# An antibody against a RelE/ParE family toxin

The starting design is an antibody Fv that sits against a mostly helical surface of its target, a type II toxin-antitoxin system RelE/ParE family toxin from Acidobacteriota.

Target sequence: MAYRVKISARAERDLMEIYEHIRAEESERAKNWYFGLGETILSLHNMPGRCPTAPENRKLRQLLYGNKPNVYRLIFRITRKSSHVDVLHIRHGARSQFRISDIK

Starting design: VH: EVQLVQSGAEVKKPGESLKISCKGSGYNSTYHWIGWVRQMPGKGLEWMGVINFYNSDTRYSPSFQGQVTISADKSISTAYLQWSSLKASDTAMYYCARSFYFLFLPFGPMNLDVWGKGTTVTVSS VL: QSVLTQPPSASGTPGQRVTISCSGSSSNIEGTPFYWYQQLPGTAPKLFIYRNNKRRSGVPDRFSGSKSGTSASLAISGLRSEDEADYYCAASDKSTRTGVFGTGTKVTVL

Co-folded model of the target and the binder:
């Protein structure tokens, strides 16, 4: 069964922040990485229930994208009755204090 | 390096058909959009439309809807602009430009970061 | 369809500040970012300012952009002869999800 993927206003801001942070306009590698994030979000069209529940709230699910130390968590909710997924947050790793300088 | 290579200049007569091309290289074209921009002699820039190679989503300016066809061949990273019957008023420079525009970004198609050199189209009797 | 109106021309002497306005005709442009393009004679346009006020790599810092509502402004401080070109603002129409170029401004260095 295919689900419609919806992006919340908060998740849109998170996507904008990531786009700016990686300086995507200035790096083909960053653009390709960002497209990979988009592909990962779209994968929730299929079998979103495959993803584990979020530790913070068992009614939500999470999907990871990237490699340490640059891993992002897609936090989303499945509504089976209307066959849609709401992407609510896209957060850097499990630690909100994780700094770019701690990478590499 | 990232490039958009456009097909050569065209001299045509009214009523003839035409298809011009824009080939991308040096990047993954699947995840980018190609926009077409008209500039009539001595005039400003006019946004004609845009196409996404990923899913072939195509959008036209209302002024150009039904007047031209924008298409793509993903296998060779090439976008096309075509007319079924040219008019003298189609005489212009036509640019293609690449946009980093993804469905989840609220920016629209105007972040045109790489441009072709243009194709001159002259339509005269 | 949204329209972005610019003055047809602007001029200054070397060293002066020149400002180019870009006025949107519709609230459908509000909330979308503005872009600025420079077009030297006989060449393709180049992206100079993206997302309202950010300079593209290689663009001199004497170029700056700003936005207020449906309007935008490009300022060129310390005008140089090499800045003589046509300048276009650009934005998106949220309603149609299409792009719009401004009417263009020819900058002349006296």

Numbering runs sequentially along each chain. The heavy-chain CDR-H3 loop lays hydrophobic side chains over target L15, M16, Y19, Y34 and F35, while charged antibody residues pair with target E20, E25, E28 and K31. All structures and outcomes here come from computer prediction, and none is measured in an experiment. Each mutant is compared with the parent, the best design so far.

## CDR-H3 and its CDR-H1 neighbors

What does heavy-chain R98->Q do, at a residue that forms a salt bridge with target E28 but lies near the like charge of target K31?

Computed binding goes down, and the mutant has no reliable pose. Glutamine removes both the attraction and the repulsion, so the salt bridge is probably worth more than the nearby lysine costs.

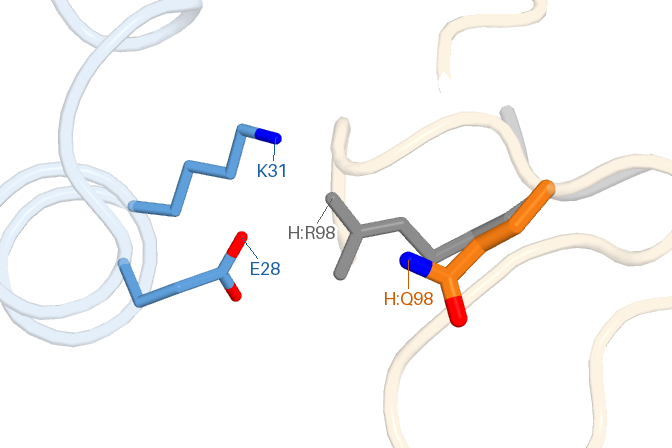
Heavy-chain R98->Q laid onto the parent's pose near target E28 and K31, with the old side chain gray, the new one orange and target residues blue. Throughout, dashed lines are the polar contacts of just the one model drawn; the text follows the consensus of the predictions, so the two can differ.

How does heavy-chain F102->M fare, replacing a CDR-H3 ring that rests on target F35 and G38?

The mutant is a better predicted binder and becomes the parent. The methionine lies against target Y19 instead, while heavy-chain Y54 and Y101 gain contact with target F35. A flexible chain may let the loop settle in a way the ring does not.

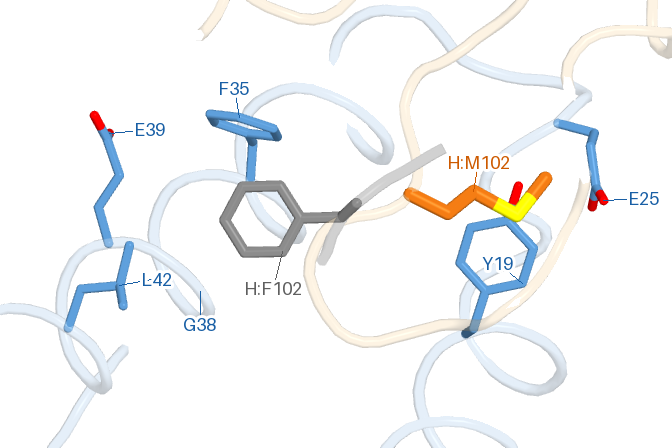
Heavy-chain F102->M with target Y19, E25, F35, G38, E39 and L42.

What about heavy-chain H32->Y + F107->L? The histidine, in CDR-H1, only grazes target E28 and K31, and the phenylalanine, in CDR-H3, covers target M16 and Y19.

The pair is predicted to strengthen binding greatly, and both substitutions are kept. The tyrosine hydrogen-bonds to target E28 and leans on target K31. The leucine has no lasting contact, but heavy-chain M102 now reaches target M16. Either the larger ring or a rearranged loop could account for the gain.

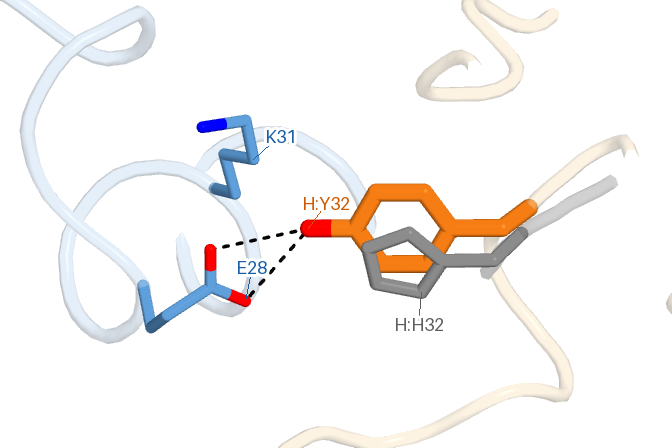
Heavy-chain H32->Y with target E28 and K31.

What follows from heavy-chain M102->Y + L105->N, when the methionine touches target M16, Y19 and Y34 and the leucine touches target E12?

Computed binding goes down sharply. The tyrosine keeps the methionine's partners, whereas the asparagine only brushes target E12 and M16. Lost hydrophobic contact at heavy-chain 105 is a plausible cause, though a ring at 102 may also fit poorly.

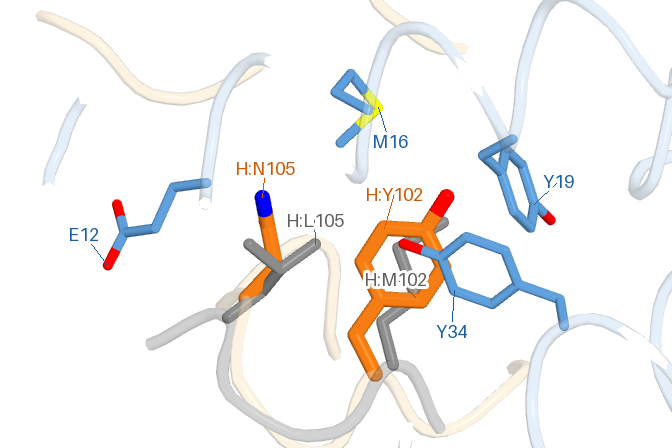
Heavy-chain M102->Y + L105->N with target E12, M16, Y19 and Y34.

How does CDR-H3 respond to heavy-chain Y101->N + P109->R, where the tyrosine meets target F35 and the proline has no consistent partner?

This mutant is expected to be a stronger binder and takes over as parent. The asparagine still meets target F35, and the arginine stays off the target. Heavy-chain L103 and F104 gain contact with target L42 and G38, respectively, so the benefit may come indirectly through the loop's shape.

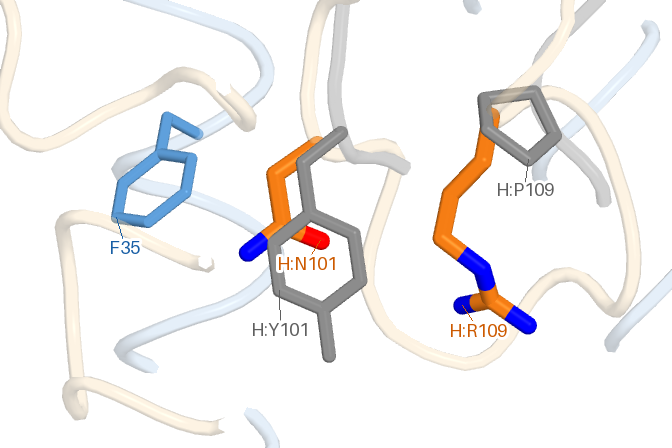
Heavy-chain Y101->N + P109->R with target F35.

What happens in CDR-H1 with heavy-chain N28->R + Y32->E? The asparagine skims target N32, and the tyrosine engages target E28 and K31.

The result is a much poorer predicted binder, with no dependable pose. Trading a ring for a negative charge beside target E28 is a likely problem, although the arginine may contribute.

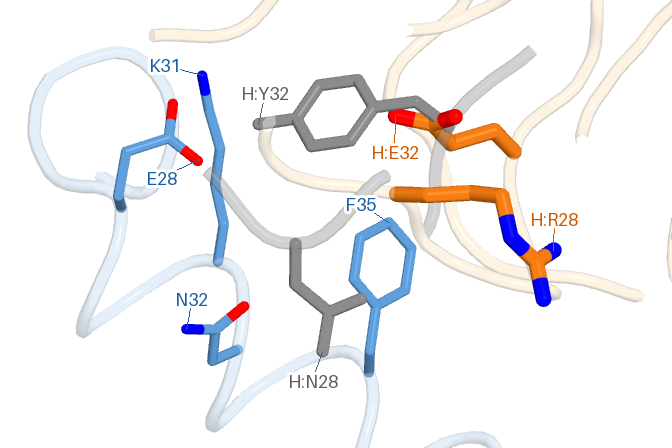
Heavy-chain N28->R + Y32->E with target E28, K31, N32 and F35.

## The hydrophobic face under CDR-H3

What comes of heavy-chain L103->R + F104->L? The leucine lies on target F35, G38 and L42, and the phenylalanine spans target V5, I7, G38, I41 and L42.

The pair is predicted to weaken binding. The arginine keeps target F35 and forms a salt bridge with target E39, while the new leucine touches target L15, I41 and L42 but misses the strand residue I7. The added charge pair apparently cannot repay the lost hydrophobic coverage.

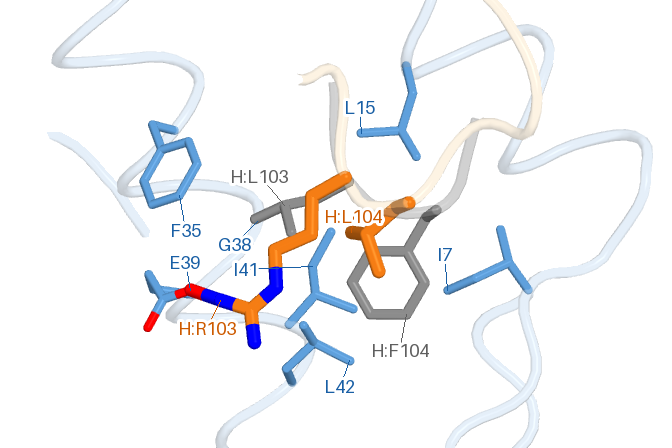
Heavy-chain L103->R + F104->L with target I7, L15, F35, G38, E39, I41 and L42.

What is the effect of heavy-chain F100->W, enlarging a ring nestled among target Y19, K31, Y34 and F35?

Computed binding goes down steeply. The tryptophan loses target F35 while keeping the other partners, and heavy-chain L103, F104 and L105 each give up contact. The bulkier ring probably pushes the loop out of position.

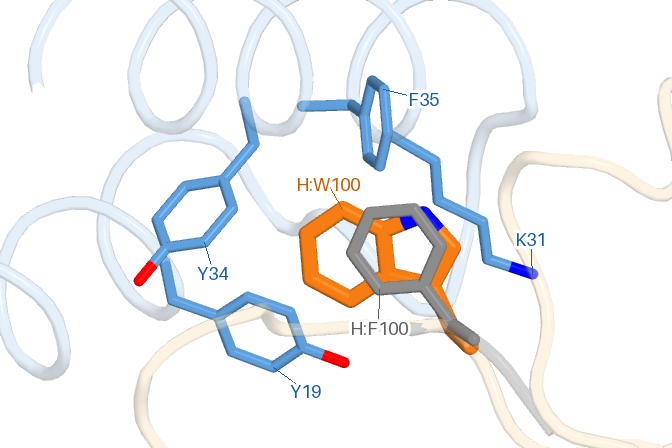
Heavy-chain F100->W with target Y19, K31, Y34 and F35.

Where does heavy-chain Y32->F + L105->F lead? The tyrosine hydrogen-bonds to target E28 and rests on target K31, and the leucine touches target E12 and L15.

Computed binding goes up, and this mutant is the new parent. Heavy-chain F32 stays on target K31 without the hydrogen bond, which therefore seems dispensable. Heavy-chain F105 adds target M16 to the leucine's partners, and light-chain K54 gains a salt bridge with target E20. Broader hydrophobic contact may help, but neither substitution is tested alone.

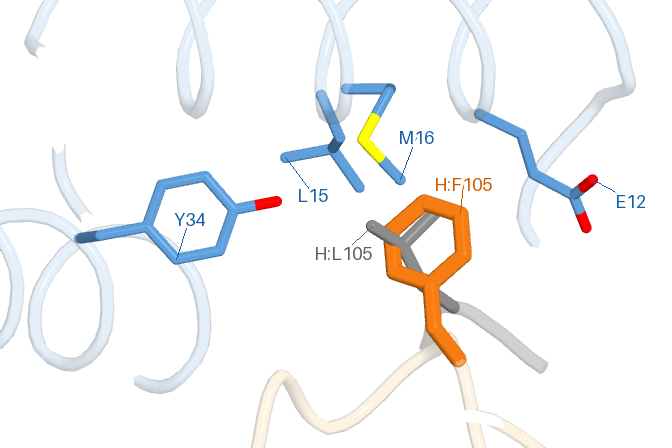
Heavy-chain L105->F with target E12, L15, M16 and Y34.

What does heavy-chain L103->D do by itself, at the position facing target F35, G38 and L42?

It is predicted to weaken binding severely. The aspartate holds no stable contact with the target. A short, charged side chain is probably ill suited to this nonpolar patch, particularly with target E39 nearby.

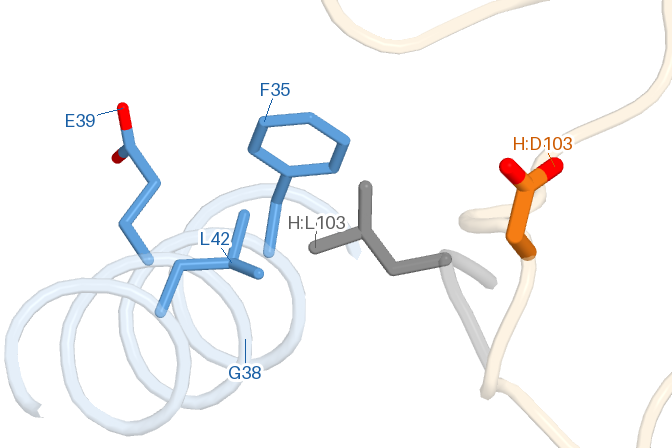
Heavy-chain L103->D with target F35, G38, E39 and L42.

And heavy-chain F100->V + N101->S, which shrinks both the ring among target Y19, K31, Y34 and F35 and its neighbor on target F35?

The mutant is expected to be a far weaker binder. The valine no longer reaches target Y34, and the serine hardly meets target F35. Together with the tryptophan result, this suggests a site sized for phenylalanine, though the serine may share responsibility.

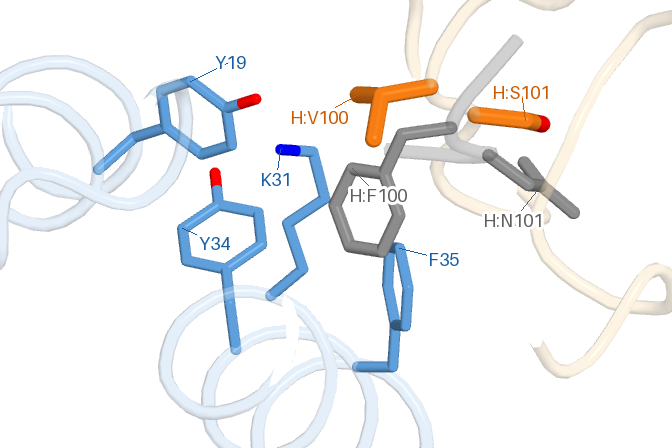
Heavy-chain F100->V + N101->S with target Y19, K31, Y34 and F35.

How does heavy-chain M102->N + F105->I compare? The methionine covers target M16, Y19 and Y34, and the phenylalanine covers target E12, L15 and M16.

It is a poorer predicted binder. The asparagine retains only target Y34, and the isoleucine just grazes target E12. Both leave target M16, so reduced hydrophobic packing is the likely cost.

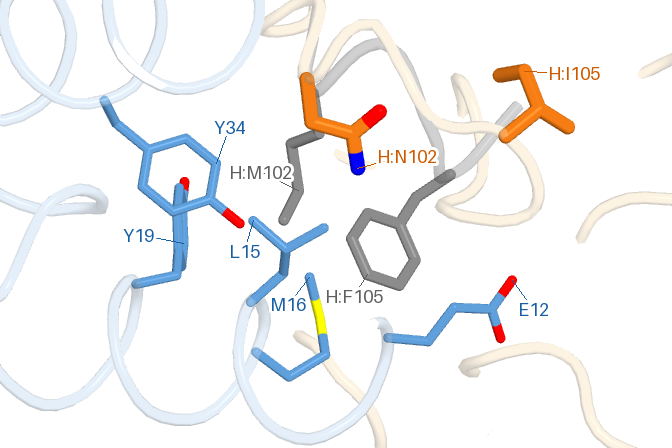
Heavy-chain M102->N + F105->I with target E12, L15, M16, Y19 and Y34.

What if heavy-chain M102->N is made alone, at that same spot on target M16, Y19 and Y34?

Computed binding goes down here too. The asparagine makes only glancing contact with target Y34, and light-chain R51 loses target Y19 and its salt bridge with target E25. This substitution is enough for a predicted loss, probably because a short polar group cannot fill the methionine's space.

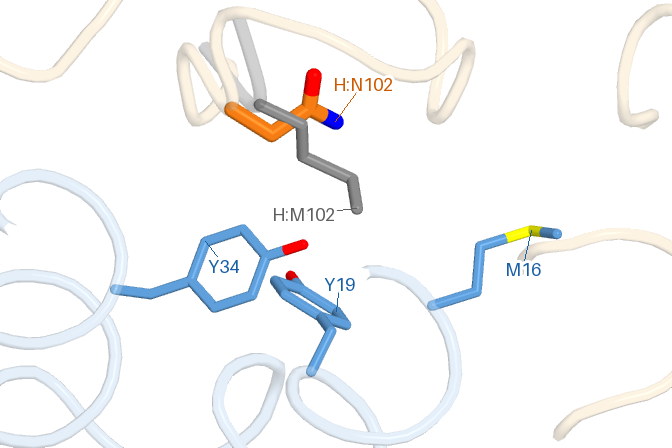
Heavy-chain M102->N with target M16, Y19 and Y34.

## The surrounding loops

What does heavy-chain T30->I change, at a CDR-H1 residue that scarcely reaches target F35?

Predicted binding stays about the same, and the parent is retained. The isoleucine is just as peripheral, so its extra hydrophobic surface presumably has little to meet.

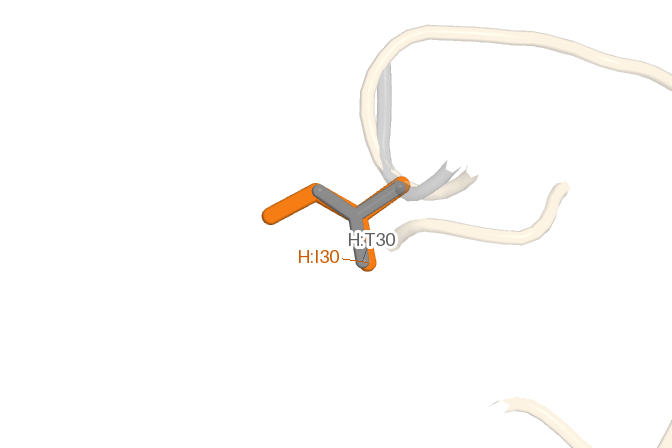
Heavy-chain T30->I, with no target residue close enough to be drawn.

What about heavy-chain F32->L + light-chain S57->L, where the ring rests on target K31 and the CDR-L2 serine touches target E26?

The mutant is a much poorer predicted binder. Light-chain L57 still touches target E26, but heavy-chain L32 shifts to target F35, and heavy-chain Y54 loses both target F35 and its hydrogen bond to target E39. A flat ring may be needed along the lysine's carbon chain, though the light-chain substitution cannot be ruled out.

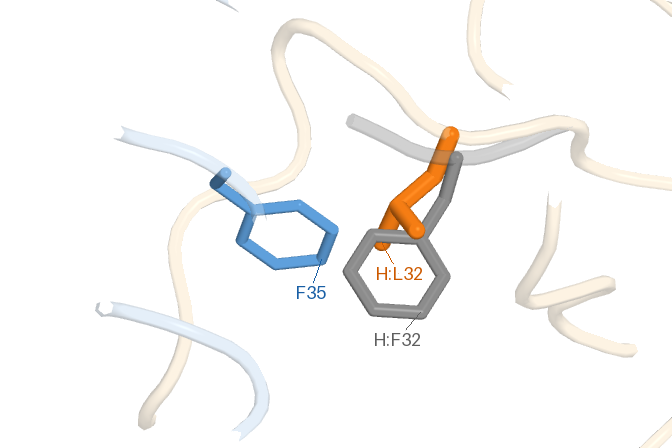
Heavy-chain F32->L with target F35, the parent laid onto the mutant's pose.

How does heavy-chain Y31->W + Y54->E fare? The CDR-H1 tyrosine touches target N32 and F35, while the CDR-H2 tyrosine lies against target F35 and E39 and hydrogen-bonds to the latter.

Computed binding goes down a long way. The tryptophan keeps the same partners, but the glutamate has no lasting contact. Losing a ring and placing an acid near target E39 is the likelier cause, though the two substitutions are not separated.

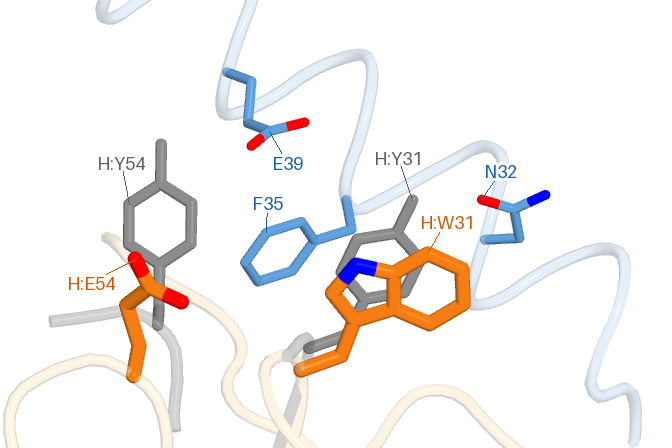
Heavy-chain Y31->W + Y54->E with target N32, F35 and E39.

## What this target wants

The best design carries heavy-chain H32->F + Y101->N + F102->M + L105->F + F107->L + P109->R. It is a far better predicted binder than the start, and its interface is modelled with confidence.

Final design: VH: EVQLVQSGAEVKKPGESLKISCKGSGYNSTYFWIGWVRQMPGKGLEWMGVINFYNSDTRYSPSFQGQVTISADKSISTAYLQWSSLKASDTAMYYCARSFNMLFFPLGRMNLDVWGKGTTVTVSS VL: QSVLTQPPSASGTPGQRVTISCSGSSSNIEGTPFYWYQQLPGTAPKLFIYRNNKRRSGVPDRFSGSKSGTSASLAISGLRSEDEADYYCAASDKSTRTGVFGTGTKVTVL

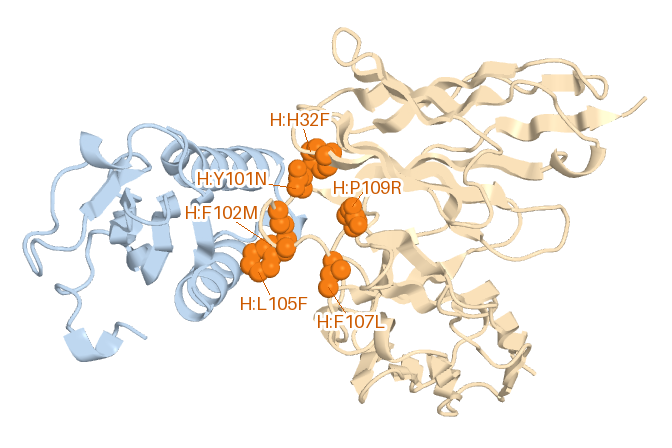
The whole final complex, with the target pale blue, the antibody pale orange and side chains that differ from the start as orange spheres.

The predictions favor a hydrophobic CDR-H3 fitted closely to the target's helices. Heavy-chain 100 does best as phenylalanine among target Y19, K31, Y34 and F35, heavy-chain 102 as flexible methionine over target M16, Y19 and Y34, and heavy-chain 103 as leucine on target F35, G38 and L42. On evidence from paired substitutions, they also favor phenylalanines at heavy-chain 104 and 105, an aromatic ring at heavy-chain 32 against target K31, and heavy-chain Y54 beside target F35 and E39.

Around this core, the predictions favor keeping heavy-chain R98 paired with target E28. Light-chain R51 and K54 offer further positive charge to target E20 and E25, though neither is varied. They disfavor acids near target E28 or E39, small polar side chains at heavy-chain 102, 103 or 105, and a change of size at heavy-chain 100.